A nanobody against a Microgenomates plasmid stabilization protein

The starting design is a nanobody that sets all three CDR loops against a strand and neighbouring helices of its target, a plasmid stabilization protein from the Microgenomates group. All structures and binding changes here are computed predictions, not measurements.

Target: MITVNFHKSFLKSYGKRIKNNQKLKLQAIDRVELFKTDRSNSLLKDHPLTGKKQGLRAFSITGDVRIVYHFVSDDFVEFLDIGSHNQVD

Starting nanobody: QLQLVESGGGLVQPGGSLRLSCEASGFISDSDIEAWYRQAPGKQRELVAFIYYFDYTKYADSVKGRFTISRDNAKNTVYLQMNSLRPEDTAIYYCAKGSQLRALSNMDYWGKGTPVTVSS

Modelled complex:
Amino acid sequence: MITVNFHKSFLKSYGKRIKNNQKLKLQAIDRVELFKTDRSNSLLKDHPLTGKKQGLRAFSITGDVRIVYHFVSDDFVEFLDIGSHNQVD
Amino acid sequence: QLQLVESGGGLVQPGGSLRLSCEASGFISDSDIEAWYRQAPGKQRELVAFIYYFDYTKYADSVKGRFTISRDNAKNTVYLQMNSLRPEDTAIYYCAKGSQLRALSNMDYWGKGTPVTVSS
Repeated sequence: MITVNFHKSFLKSYGKRIKNNQKLKLQAIDRVELFKTDRSNSLLKDHPLTGKKQGLRAFSITGDVRIVYHFVSDDFVEFLDIGSHNQVD
Repeated sequence: QLQLVESGGGLVQPGGSLRLSCEASGFISDSDIEAWYRQAPGKQRELVAFIYYFDYTKYADSVKGRFTISRDNAKNTVYLQMNSLRPEDTAIYYCAKGSQLRALSNMDYWGKGTPVTVSS
């Protein structure tokens, strides 16, 4: 199981973009639970990022909303950003 | 080794208030679920409240509107503010910690408990 911490940048983006949308908040909870237990699940579309964000990864909350993260250690990640494709890229 | 230490329990009159604290010594993940349970004499231990990431909280029906769970991640501390206390709230209160929502049926770490007595 993966352990997750929230970087301050993630908390800021969450507060701006997600916190007041109850449906999206519940979708994020559900998808983060899936990420923690089965990161290889195809619904997550977990993948490495390239270019300026090389070394980071992302997975999907919805068709448009994703979380950007990186590994701190083998089973420990830090969430860096959350938002739509245009917001996190 | 994660250790959980409760404090703030005691004797209080009906209608009174107490604030329980649970301090963790050791690493705390932001993805952890934190909960308060209680066990009255001769009763099974029951969930009182939990808090999860994204400020997701839930309460037992018997305490809803009277109790508030909160946490301060900077202090590795979770709180239970208990207002309008009743004799039926008398119990040993335990904080507990798990890594996911499914852990509510079997939490990974437990405090030793702090007794609360509500008596006229």

Numbering is sequential, not by an antibody scheme. In CDR1, D30 and S31 hydrogen-bond along the target's V4–F6 strand. In CDR2, Y53 and F54 cover a hydrophobic patch around target F6, I29 and V32, while Y52 bonds to target E33. The CDR3 backbone bonds to target E33 and K36. This design is the first lead, and every mutation is in the binder.

1. Owing to Q100L, the complex is predicted to weaken sharply. The CDR3 glutamine rests against target M1, but the variant cannot be placed reliably, so its contacts offer no explanation. The starting design stays.

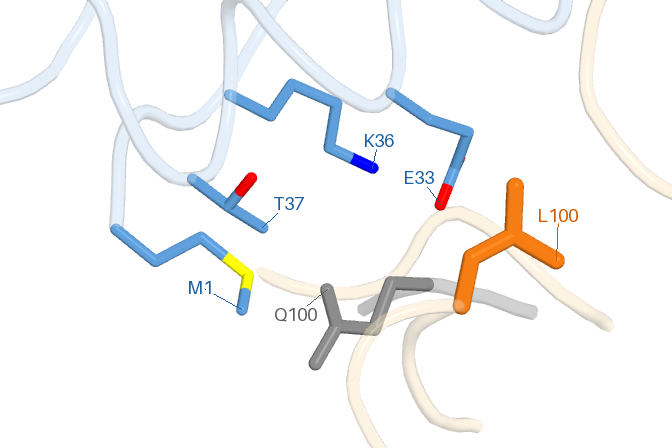
Q100L overlaid on the earlier pose, with the old side chain gray, the new one orange, and target M1, E33, K36 and T37 blue. Dashes in these pictures mark polar contacts in a single prediction; the text counts only contacts that most of the models share.

2. For Y53L, the computed verdict is strongly beneficial. Leucine keeps the tyrosine's contacts with target I29 and V32, giving up target F6 and hydrogen bonds to target E33 and the I29 backbone. A few contacts elsewhere also go, yet a smaller nonpolar side chain may simply fit this helix face better. This becomes the current lead.

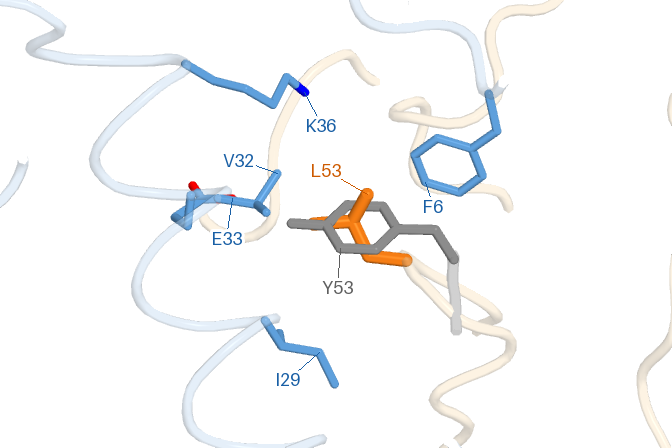
Y53L beside target F6, I29, V32 and E33.

3. Under Q100L, now alongside L53, the interface is expected to become much weaker. A design with glutamine against target M1 again gives way to one with no dependable placement, and the mutation is dropped.

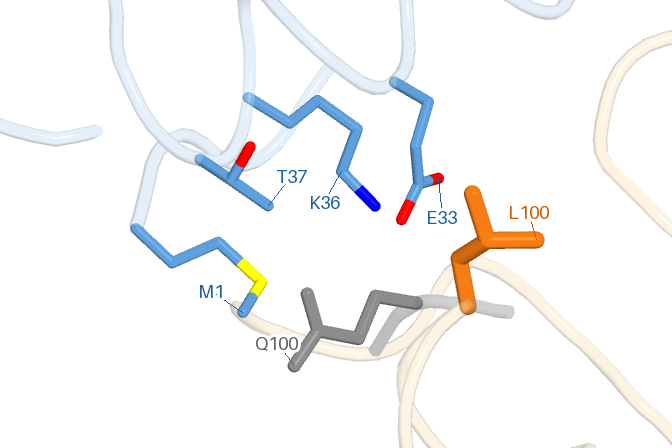
Q100L overlaid on the earlier pose, near target M1, E33, K36 and T37.

4. The binder with D30W+L53V is a far weaker predicted hit than the current lead. Tryptophan still lies against target N5 and F6 but loses aspartate's hydrogen bonds to the strand, while valine trades target V32 for F6. Either could contribute, and neither is kept.

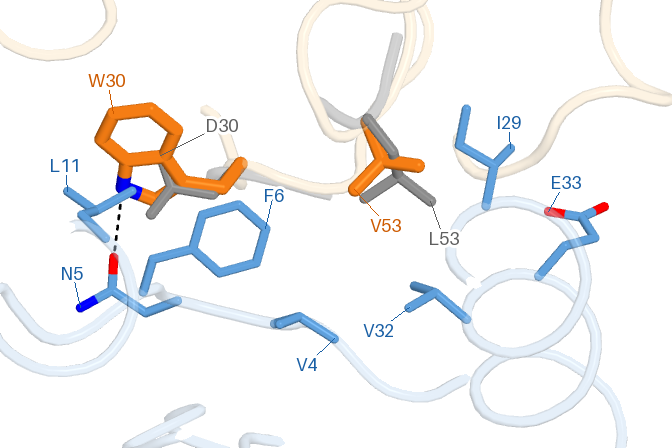
D30W+L53V with target V4, N5, F6, I29 and V32.

5. Owing to D30Y, the modelled complex weakens greatly. Tyrosine preserves the backbone pairing with target V4 but loses the hydrogen bonds to target N5 and F6. Aromatic bulk seems a poor substitute for polar bonding along a strand edge, and D30 stays.

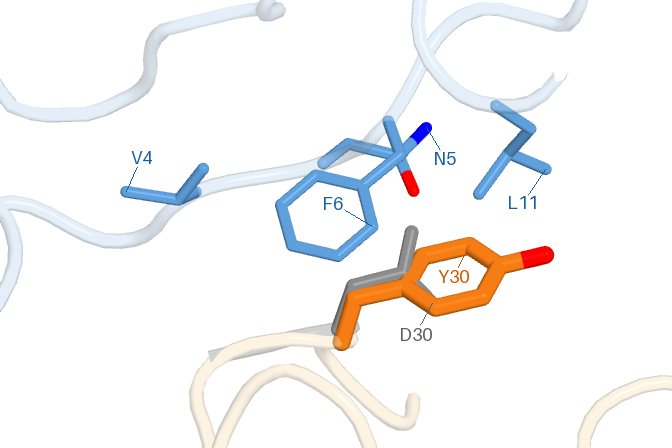
D30Y beside target V4, N5, F6 and L11.

6. For S99A, the predicted verdict is inconsequential. This CDR3 residue bonds to target K36 through its backbone, which alanine does too, so the hydroxyl looks dispensable. The current lead keeps serine.

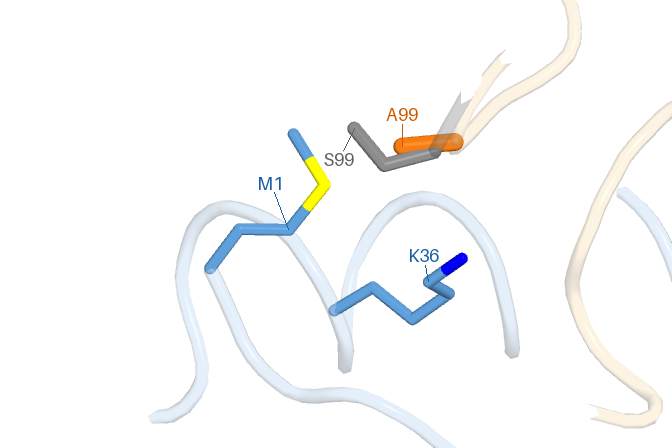
S99A with target M1 and K36.

7. Under M107K, the interface is expected to be neither stronger nor weaker. Neither residue at this CDR3 position steadily touches the target. Contacts shift elsewhere, with binder Y52 gaining a bond to target K36 as binder S31 loses one, but the lead stands.

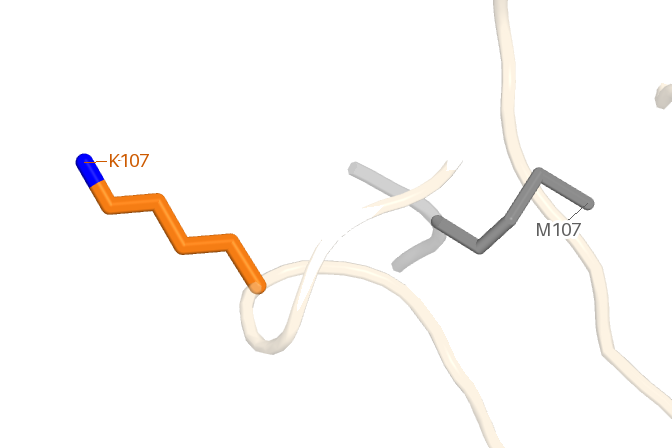
M107K, with the old binder overlaid on the new pose and no target residue nearby.

8. The binder with S105G is predicted to be comparable to the current lead. Neither serine nor glycine engages the target from this part of CDR3, which probably explains the indifference. Serine is retained.

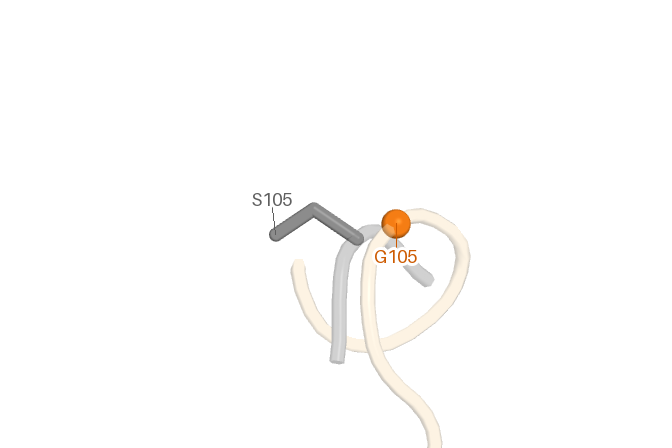
S105G, with no target residue close enough to draw.

9. Owing to D30S+Y52A, the computed complex weakens severely. Serine still hydrogen-bonds to the strand, but its neighbour S31 lets go of target V4. Alanine loses tyrosine's contact with target I29 and its bond to target E33. The two effects cannot be separated, and both mutations are dropped.

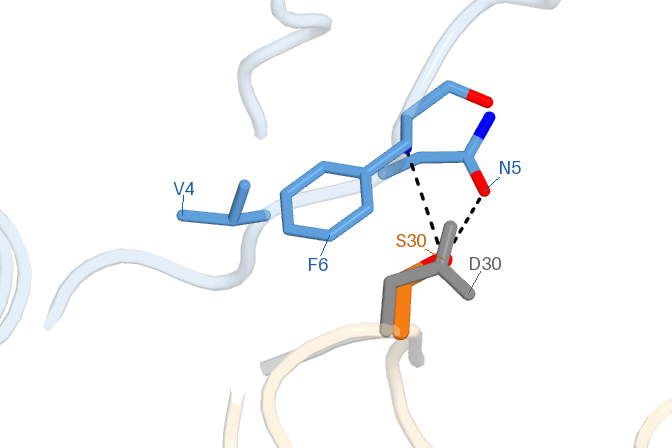
D30S beside target V4, N5 and F6.

10. For I28H+S31I, the predicted verdict is heavily detrimental. In the current lead, I28 only grazes target N5, whereas S31 bonds to target V4 and K36. Losing that small hydroxyl side chain is a plausible cause, but the mutations come together and the variant's placement is uncertain. Neither carries forward.

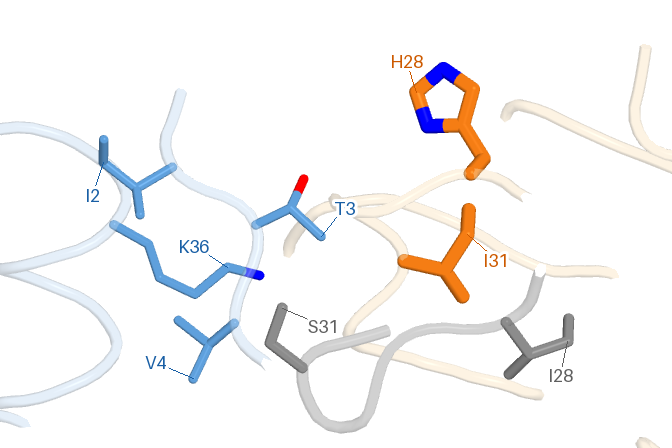
I28H+S31I overlaid on the earlier pose, with target I2, T3, V4 and K36.

11. Under F54W, the interface is expected to become weaker. Tryptophan meets target F6, F10, Y14, A28 and I29 as phenylalanine does, but loses target V32. The larger ring may sit less snugly in this hydrophobic patch, and F54 stays.

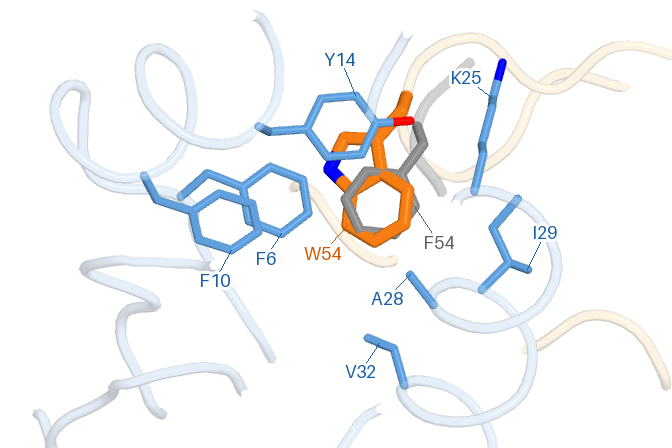
F54W among target F6, F10, Y14, A28, I29 and V32.

12. The binder with E34T is a stronger predicted hit than the current lead, and replaces it. Neither residue makes lasting target contact, but binder L53 now reaches target F6, and the backbone of binder F54 bonds to target K25. Threonine may act indirectly from CDR1, by settling the neighbouring loop.

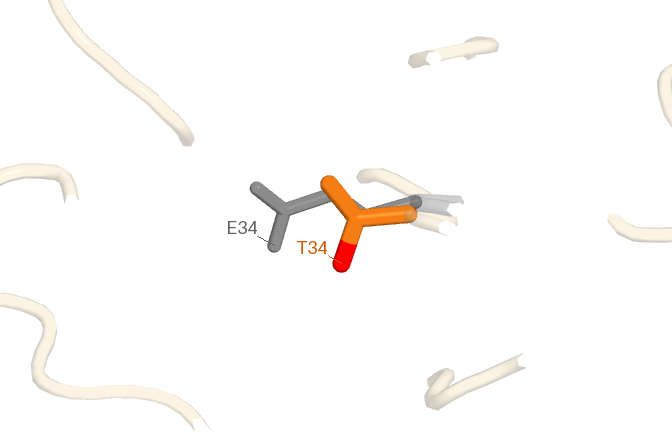
E34T, with no target residue close enough to draw.

13. With F54V, the modelled complex holds about as well as before. Valine keeps target F6 and Y14 and adds L11, but gives up target F10, A28, I29 and V32. Binder D55 gains a hydrogen bond to target Y14 and a salt bridge to target K25, which may compensate. The current lead retains F54.

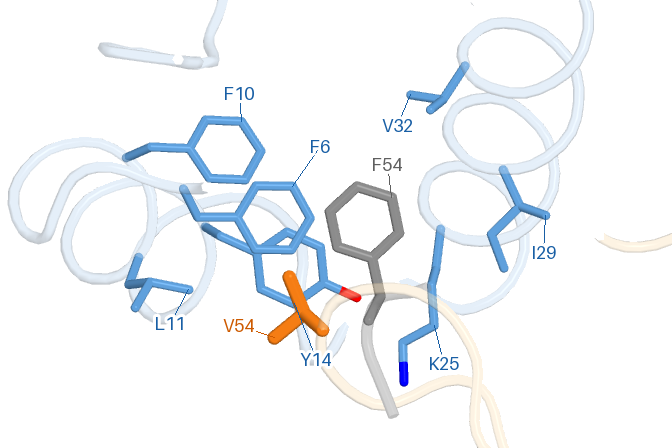
F54V among target F6, F10, L11, Y14 and K25.

14. For I33P, the computed verdict is strongly detrimental. Neither residue holds a target contact, so the interface gives no direct explanation. Proline restricts the backbone and removes an amide hydrogen, which could distort CDR1. Isoleucine stays.

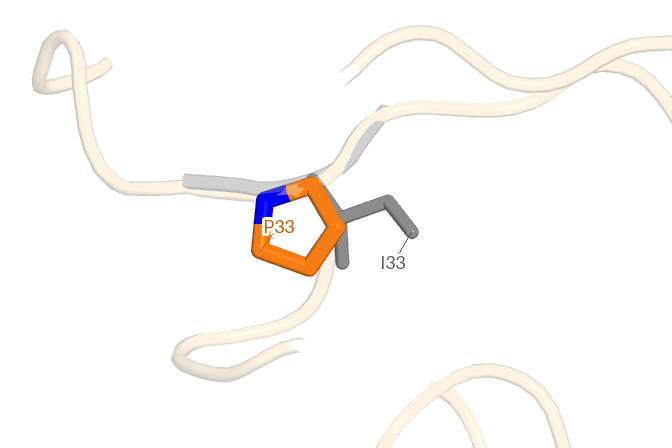
I33P, with no target residue nearby.

15. Under F27Q+Q100L, the interface is predicted to become stronger, and the pair joins the current lead. In CDR1, glutamine merely brushes target N5, where phenylalanine lay against target N5 and F76. In CDR3, leucine keeps target M1 and adds packing against target E33 and T37. Since Q100L alone fared badly in earlier leads, its effect seems to depend on F27Q, E34T or both.

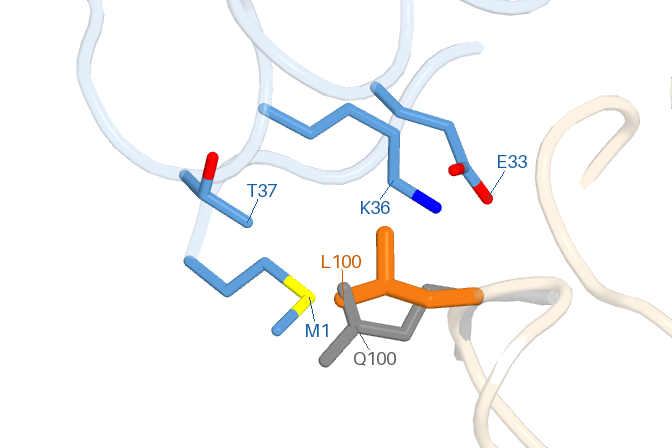
Q100L beside target M1, E33, K36 and T37.

16. The binder with T34S is a weaker predicted hit than the current lead. Neither side chain steadily meets the target, so threonine's extra methyl group may matter for packing within the nanobody. T34 is kept.

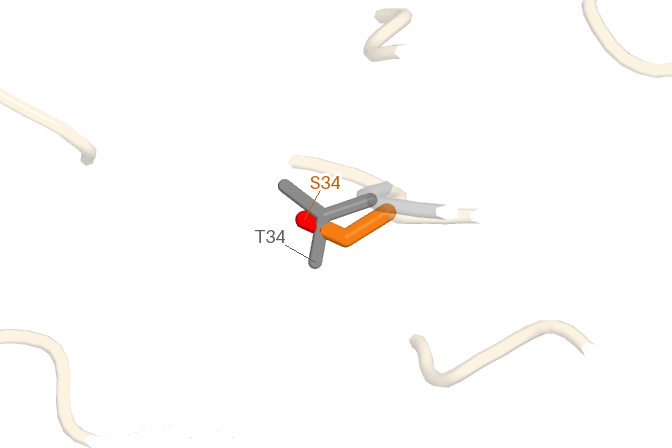
T34S, with no target residue close enough to draw.

17. Owing to D30I+F54L, the complex is expected to weaken markedly. Isoleucine touches only target F6 and loses the strand hydrogen bonds, while binder S31 loses its backbone pairing with target V4. Leucine keeps target F6, F10 and Y14 but leaves the helix carrying I29. The strand damage echoes other position 30 variants, though it is not isolated here. Both mutations are dropped.

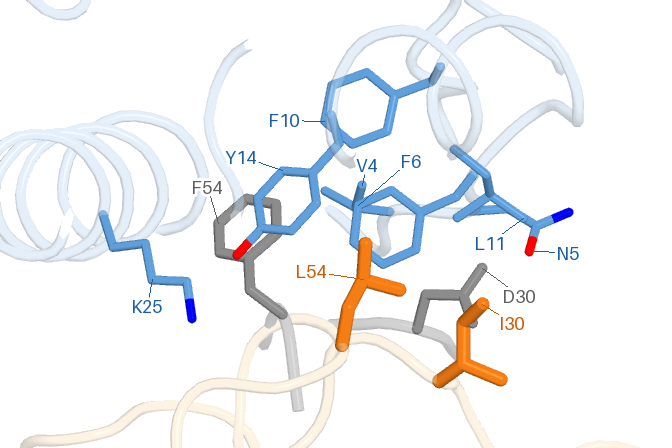
D30I+F54L with target V4, N5, F6, F10 and Y14.

18. For F54W+L101Y, the predicted verdict is severely detrimental. In the current lead, F54 fills the hydrophobic patch and the L101 backbone bonds to target E33, but the variant has no trustworthy placement to compare. F54W alone was already unfavorable, and the share of L101Y is unknown. Neither is kept.

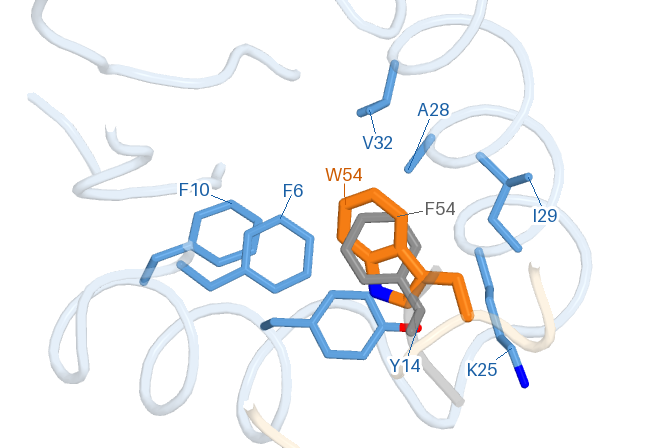
F54W with target F6, F10, Y14, A28, I29 and V32.

The best design of the series comes from trial 15. It carries F27Q+E34T+Y53L+Q100L and is predicted to bind far better than the start, with a confidently modelled interface.

Final nanobody: QLQLVESGGGLVQPGGSLRLSCEASGQISDSDITAWYRQAPGKQRELVAFIYLFDYTKYADSVKGRFTISRDNAKNTVYLQMNSLRPEDTAIYYCAKGSLLRALSNMDYWGKGTPVTVSS

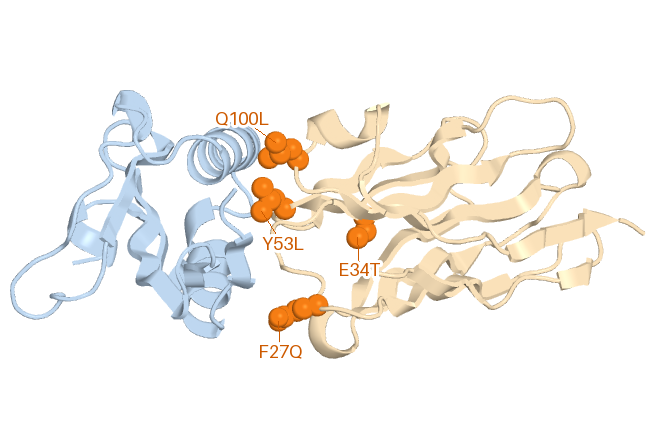
The final complex, with the target pale blue, the binder pale orange and side chains that differ from the start as orange spheres.

The predictions favor a binder that pairs with the target's V4–F6 strand through small polar residues, D30 and S31, and covers the adjacent hydrophobic patch with CDR2. There they prefer leucine to tyrosine at 53 and phenylalanine to tryptophan at 54, although valine at 54 does about as well with different contacts. Binder Y52 and Y56 lie along the helix at target I29, with Y52 also bonding to target E33. CDR3 holds target E33 and K36 through its backbone, and tolerates the substitutions tried at 99, 105 and 107.

Behind the interface, threonine is favored at binder position 34, and leucine at 100 is favored only in the company of Q27 and T34. The predictions argue against proline at binder position 33 and against replacing D30, particularly with a bulky side chain that cannot keep its hydrogen bonds to the strand.